Designing a minibinder for splicing factor PWI

The starting design is a 75-residue minibinder with three helices, and it has no reliably predicted position on its target, splicing factor PWI from Botryosphaeriaceae (possibly a single domain of that protein). All structures and binding outcomes here are computed, and none has been checked by experiment.

Target sequence: MKLLKSTKFPPEFEEKVDTTKVQMDIMKKWIATKIQQILENDDDMVVDFVYNLLDGERYPDPKKLQIALGGFLHEDAPRFVKEFWSLCLSAQSNKDTLGVPRELLEMKKDEMKQDKVRRIHPV

Starting binder sequence: QSERRIERIIEYLIRLIIARRRGRPNEGIDMMLAFLMKKLEKSIRAARRSGSGASRAEIEIAEELLRILQRLLRQ

This is the structural model for those sequences.
């Protein structure tokens, strides 16, 4: 069996994420968007599965998450979990963002700029 | 929409069981099966309490499918 050689994890997976320092509601929205993008549909079953793996876990295990998602995200599972983990680490280290990853704040600012440029209806 | 949710869960469970039988053992598929079966049980219980949404026949079919799936996964 080649599982040990084929299961290579990024070094950042050794760093702990304390979910009480991360706005997990924000992360869940990112998870839903990213998984639906990867699967090219709006299926929420895999999204709900990920939420279940995270719920009740103060210190989630990113290696377990990647292994669990391999059967659904296949080649995209390592990239998804690496990006998720990097965002969580960014969020917990940033006192100025109150547990929101800076990367997601920049995306939200861009969306707001697009809405202002389109400024059509105040309602 | 509880009846539509129960149907979606069942459809997904069937796809996963077919995938499990055709493919190599996969820990993620087994974990997802266990999760969705628990979710189905909770959805059935909620539908019975509400008295609206899913019909009684749909609930009984979902309960029987859950029992069948539980037996199949013990194999």
């Amino acid at each position: 069996m080649k599982l040990l050689k084929s299961t290579k994890f990024p070094p950042e997976f050794e760093e702990k994420v304390d979910t009480t320092k991360v706005q997990m509601d924000i992360m869940k929205k990112w998870i839903a968007t990213k998984i639906q993008q990867i699967l090219e549909n709006d299926d929420d079953m895999v999204v709900d599965f990920v939420y279940n793996l995270l719920d009740g876990e103060r210190y989630p295990d990113p290696k377990k998450l990647q292994i669990a998602l391999g059967g659904f995200l296949h080649e995209d599972a390592p990239r998804f979990v690496k990006e998720f983990w990097s965002l969580c680490l960014s969020a917990q280290s940033n006192k100025d963002t109150l547990g929101v990853p800076r990367e997601l704040l920049e995306m939200k600012k861009d969306e707001m700029k697009q809405d202002k440029v389109r400024r059509i209806h105040p309602v | 929409q509880s009846e539509r949710r129960i149907e979606r869960i069942i459809e997904y469970l069937i796809r996963l069981i077919i995938a499990r039988r055709r493919g190599r053992p996969n820990e993620g598929i087994d974990m997802m099966l266990a999760f969705l079966m628990k979710k189905l049980e909770k959805s059935i219980r909620a539908a019975r309490r509400s008295g609206s949404g899913a019909s009684r026949a749909e609930i009984e079919i979902a309960e029987e499918l859950l029992r069948i799936l539980q037996r199949l996964l013990r194999q």

Each mutant is built on the incumbent, the best design so far, and compared with it. Edits are always to the binder, and target residues are identified as such.

Q: Are I9Q, I29V and L36A together a gain-of-affinity change?

A: No, predicted affinity falls. I9 in helix 1 becomes polar, while I29 and L36 in helix 2 shrink. Losing hydrophobic bulk may hurt, but neither design docks convincingly, so there are no contacts to compare. The starting design remains the incumbent.

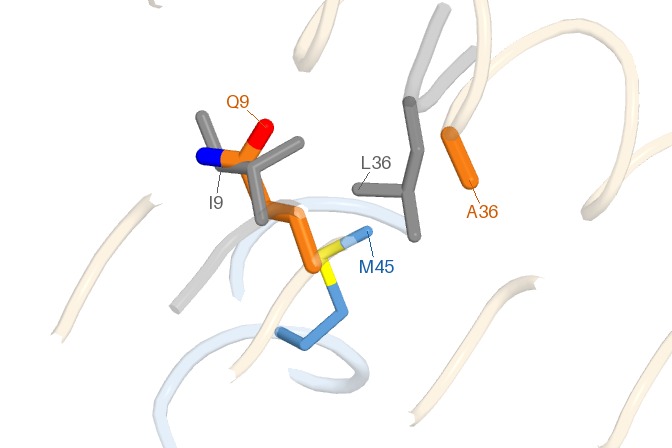
Edits I9Q and L36A with target M45, showing old side chains in gray, new ones in orange and target residues in blue. Here and below, any dashes link polar atoms that lie close in one sampled model; the text counts only contacts that most of the models share.

Q: What would you expect from R24Q, M31K and F35M?

A: Expect weaker binding. Loop residue R24 loses its charge, while helix 2 gains a charge at 31 and loses an aromatic ring at 35. That may leave a poorer hydrophobic face, though the placement is still too uncertain to tell. The edits are dropped.

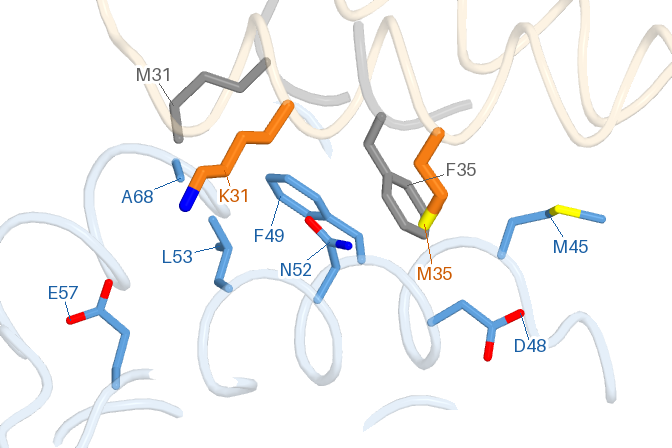
Edits F35M and M31K with target residues including M45, D48, F49, N52 and A68.

Q: True or false: R5Q with N26E would cost the binder some of its binding.

A: False; it gains predicted binding. The binder now settles into a defined position, where Q5 in helix 1 has no lasting target contact and loop residue E26 only grazes target G71. Both edits make the binder's charge more negative, which might matter, but the contacts do not explain the gain. This mutant becomes the incumbent.

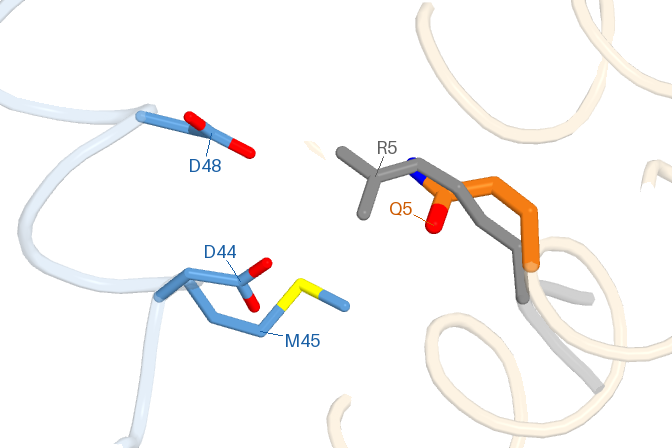
Edit R5Q with target D44, M45 and D48.

Q: What is the predicted binding consequence of Y12R with M32F?

A: Improvement. In helix 1, Y12 hydrogen-bonds to target D43 and rests against target D43 and M45. R12 keeps the M45 contact and forms a salt bridge with D43, pairing a positive charge with an acidic loop residue. In helix 2, F32 meets the same target residues as M32 (M45, V46, F49 and F72), and its rigid ring plausibly fills this hydrophobic patch better.

Elsewhere, binder E27 gains contact with target I67 and binder I29 with target G71 and F72, while binder L16 leaves target F72. Neither edit can take sole credit, and both are carried forward.

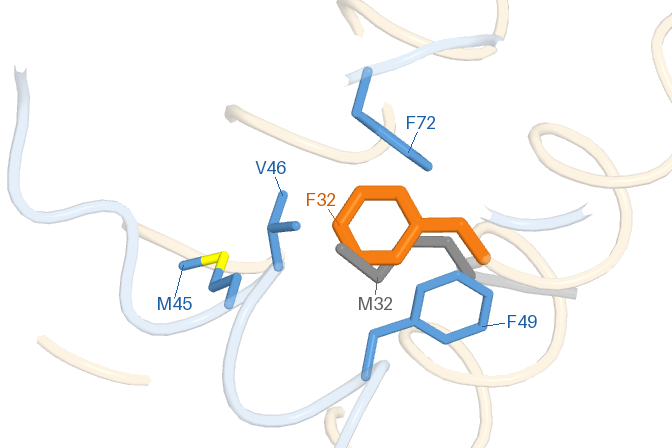
Edit M32F with target M45, V46, F49 and F72.

Q: With R12Y and K39Y, would the complex be more or less stable?

A: Much less stable, by prediction. The edits remove the salt bridges from R12 to target D43 and from K39, in helix 2, to target D48, and the docking becomes unreliable. Neutral rings cannot balance these acidic residues. An earlier incumbent docks with Y12, so K39Y or the combined loss is the likelier cause. The incumbent stays.

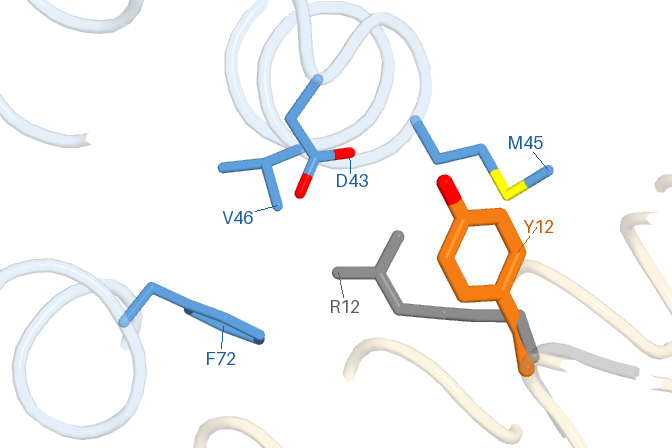
Edit R12Y with target D43, M45, V46 and F72, with the mutant laid onto the earlier design's pose.

Q: Can G28F with K39P be regarded as beneficial for engaging the target?

A: No, it is predicted to be severely detrimental. G28 in helix 2 lightly brushes target F49, I67, A68 and F72, where a ring may not fit. Proline at 39 removes the charge that pairs with target D48 and tends to break helices. Either could explain why no clear binding position remains, and neither is kept.

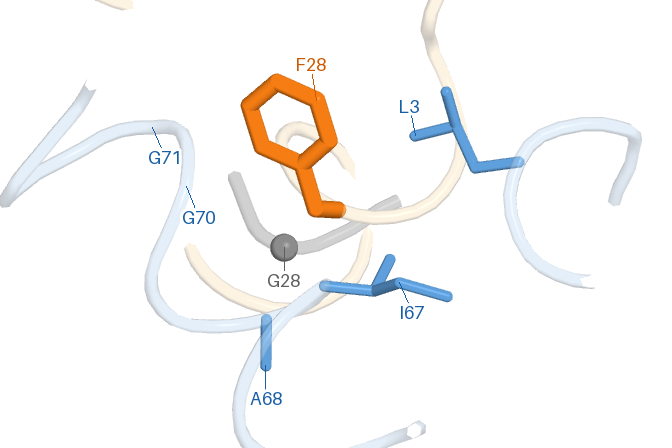
Edit G28F with target residues including I67, A68, G70 and G71.

Q: Are I29V and F35A together a gain-of-affinity change?

A: No, predicted affinity drops sharply. In the incumbent's helix 2, I29 lies against target G71 and F72, and F35 covers target D48, F49 and N52. With both shortened, the binder has no dependable placement, probably because too little surface is buried. F35A removes more, but its share is not isolated. The incumbent holds.

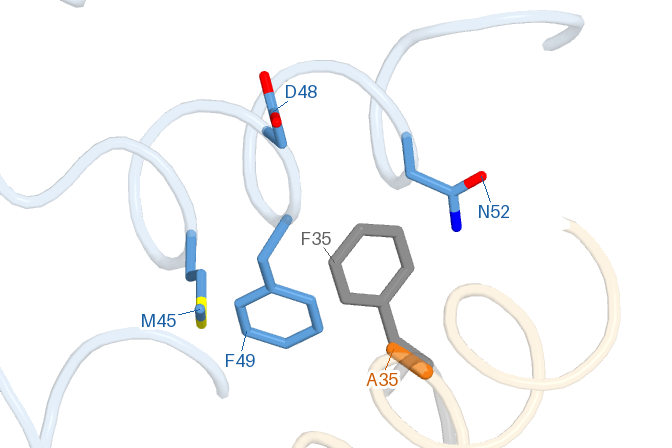
Edit F35A with target M45, D48, F49 and N52, with the mutant laid onto the earlier design's pose.

Q: What would you expect from I17A, S50A and I61E?

A: Expect stronger binding. These positions lie in helices 1, 2 and 3 respectively, and none keeps a target contact before or after. Alanine favors helices and glutamate adds negative charge, so an indirect effect is possible, but the interface offers no explanation. All three edits join the incumbent.

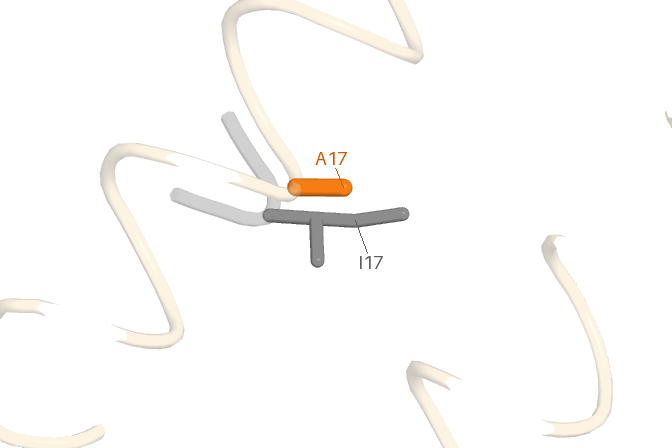
Edit I17A, with no target residue near enough to draw.

Q: True or false: R12L with F32L would cost the binder some of its binding.

A: True, and the predicted loss is large. Leucine at 12 cannot form a salt bridge with target D43, and leucine at 32 offers less surface to target M45, V46, F49 and F72. The binder no longer docks clearly. It does dock with Y12 and M32 earlier, so losing polar bonding at 12, shape fit at 32, or both may be responsible. The mutant is set aside.

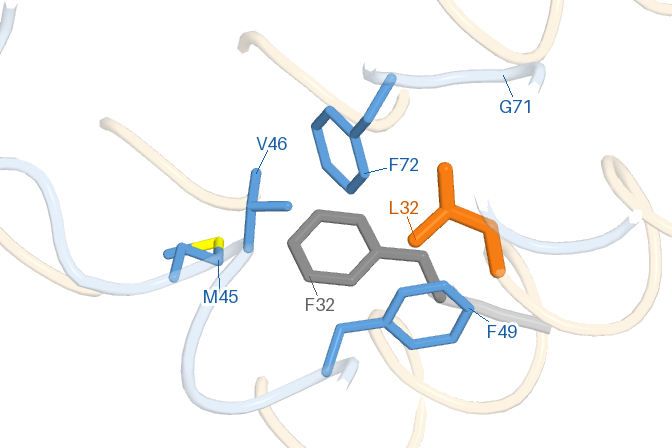
Edit F32L with target M45, V46, F49, G71 and F72.

Q: What is the predicted binding consequence of G28L?

A: Decline, and a steep one. This edit alone erases the defined binding position. Glycine has no side chain, which apparently lets helix 2 approach target F49, I67, A68 and F72 closely. Leucine probably wedges the surfaces apart, a reading that also fits the mutant containing G28F. G28 stays.

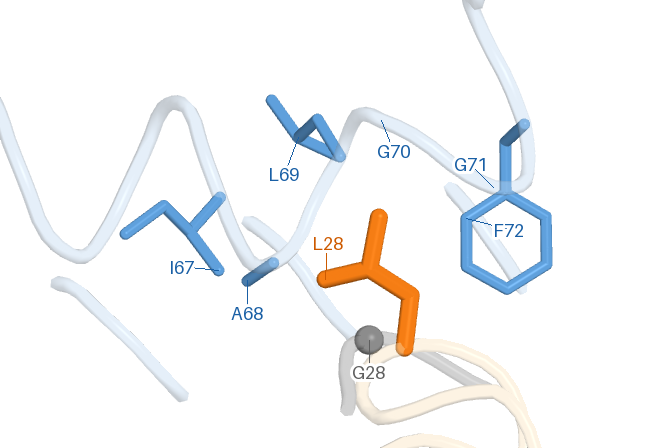
Edit G28L with target residues including I67, A68, G71 and F72, with the mutant laid onto the earlier design's pose.

Q: With L33M, would the complex be more or less stable?

A: More stable, by prediction. Position 33 is next to F32 in helix 2, but neither leucine nor methionine there stays in touch with the target. The more flexible methionine may adjust the binder's internal packing, though the contacts cannot confirm this. L33M is carried forward.

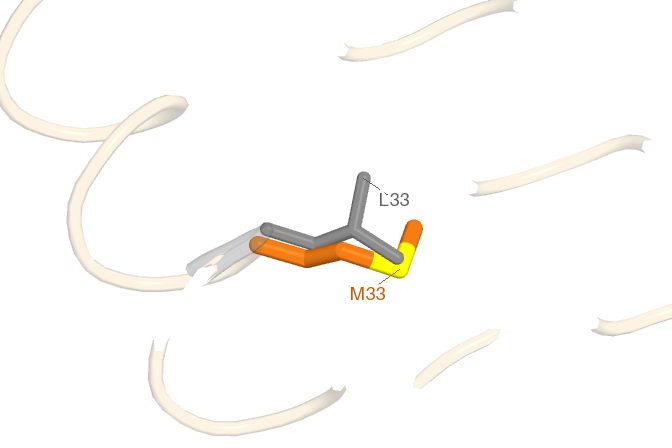
Edit L33M, with no target residue near enough to draw.

Q: Can G23E be regarded as beneficial for engaging the target?

A: No, it is predicted to be detrimental. Neither residue at this loop position has a persistent target contact. Glycine allows backbone angles that glutamate disfavors, so the edit may strain the turn before helix 2. The incumbent keeps G23.

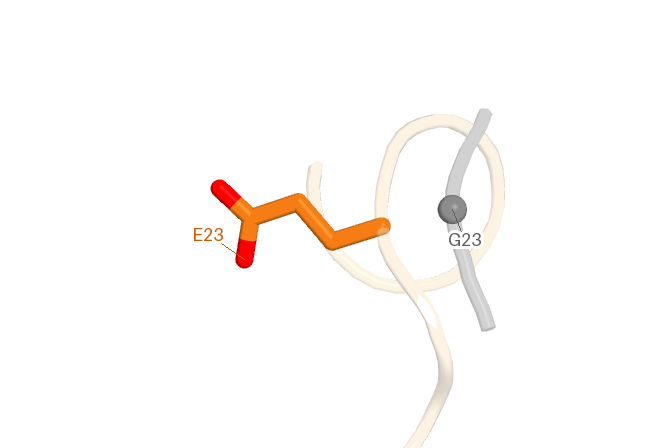
Edit G23E, with no target residue near enough to draw.

Q: Is A46E a gain-of-affinity substitution?

A: No, predicted affinity is about unchanged. This helix 2 position stays clear of the interface with either residue, and glutamate suits a helix well enough. Added negative charge evidently does not always help. The edit is not adopted.

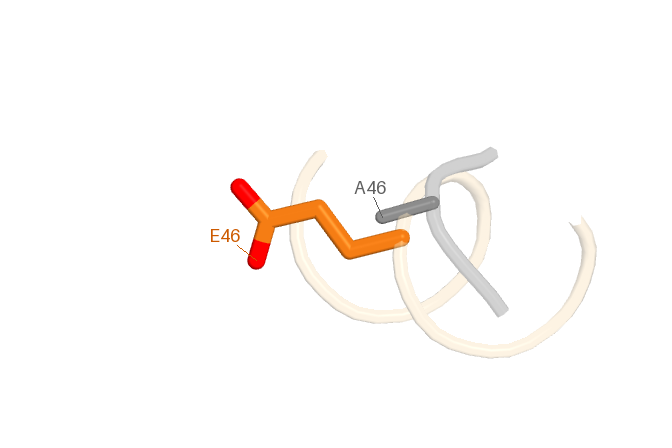
Edit A46E, with no target residue near enough to draw.

Q: What would you expect from E11A with R56E?

A: Expect roughly unchanged binding. Position 11 in helix 1 loses a charge and position 56 in helix 3 reverses one. Neither engages the target before or after, which probably explains the tolerance. The incumbent stands.

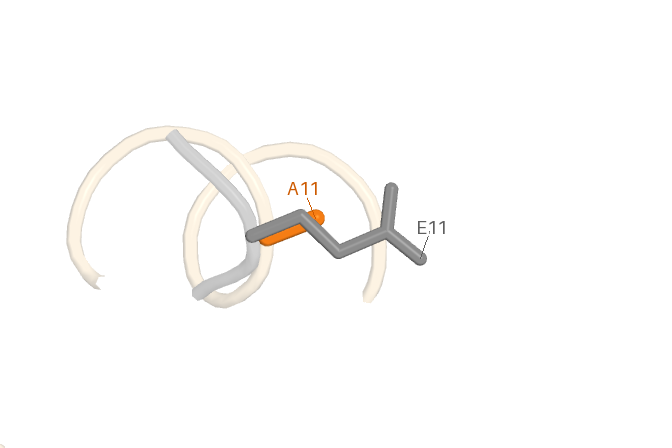
Edit E11A, with no target residue near enough to draw.

Q: True or false: L69V would cost the binder some of its binding.

A: True, predicted binding weakens. Position 69 in helix 3 forms no lasting target contact in either design. Valine is smaller and less suited to helices, so it may loosen the fold that supports the interface. L69 is retained.

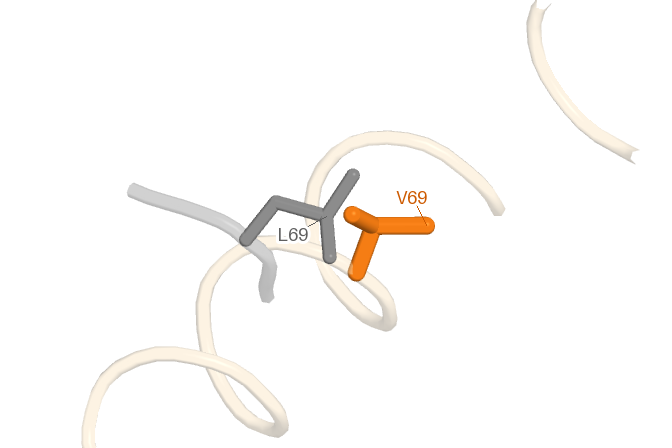
Edit L69V, with the old binder laid onto the new pose and no target residue near enough to draw.

Q: What is the predicted binding consequence of M31L with L36Y?

A: Decline, by a wide margin. In helix 2, M31 nestles against target F49 and A68, and L36 against target M45, but the mutant has no trustworthy placement. Branched leucine may fit less well than methionine, or tyrosine may crowd target M45. The effects cannot be separated, and both edits are dropped.

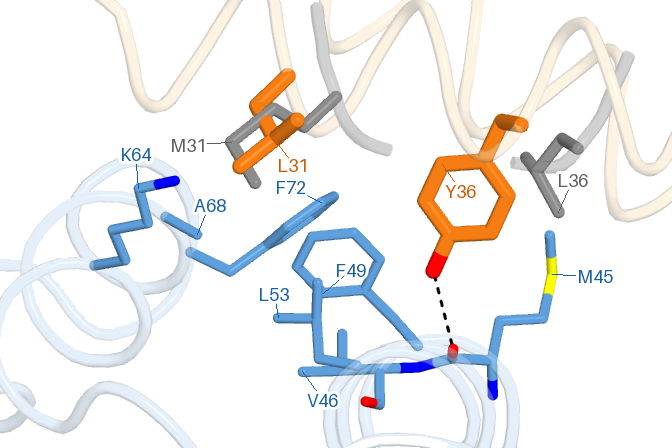
Edits M31L and L36Y with target residues including M45, F49, A68 and F72.

The best design overall carries R5Q, Y12R, I17A, N26E, M32F, L33M, S50A and I61E. It has a confidently modelled interface and is predicted to bind far better than the start.

Final binder sequence: QSERQIERIIERLIRLAIARRRGRPEEGIDMFMAFLMKKLEKSIRAARRAGSGASRAEIEEAEELLRILQRLLRQ

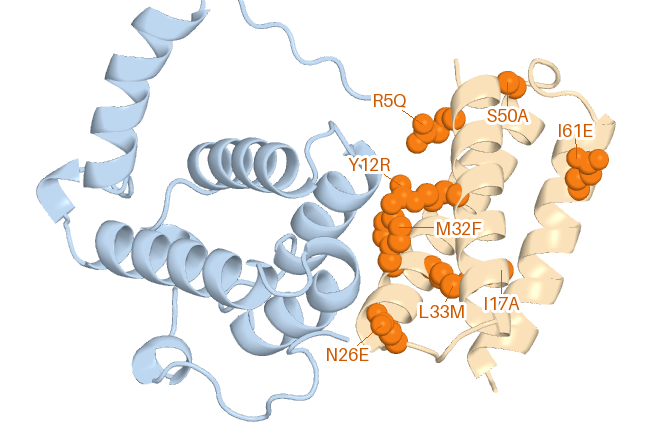
The whole final complex, with the target pale blue, the binder pale orange and side chains that differ from the start as orange spheres.

For this target, the predictions favor a hydrophobic helix face with positive charges alongside. Binder F32 sets an aromatic ring against target M45, V46, F49 and F72. Around it, they favor isoleucine at 29 against target G71 and F72, methionine at 31 against F49 and A68, phenylalanine at 35 over D48, F49 and N52, and leucine at 36 against M45. Binder E27 also rests on target I67. From helix 1, R8 and R12 form salt bridges with target D44 and D43 respectively, and both lean on target M45. K39 seems worth keeping, although its bridge to target D48 is not among the final design's contacts.

The predictions argue against bulk at binder position 28, where glycine is favored, and against G23E or L69V outside the interface. They also discourage removing the positive charges at 12 and 39 or resizing the hydrophobic contact residues of the final design, though that evidence comes from combined edits.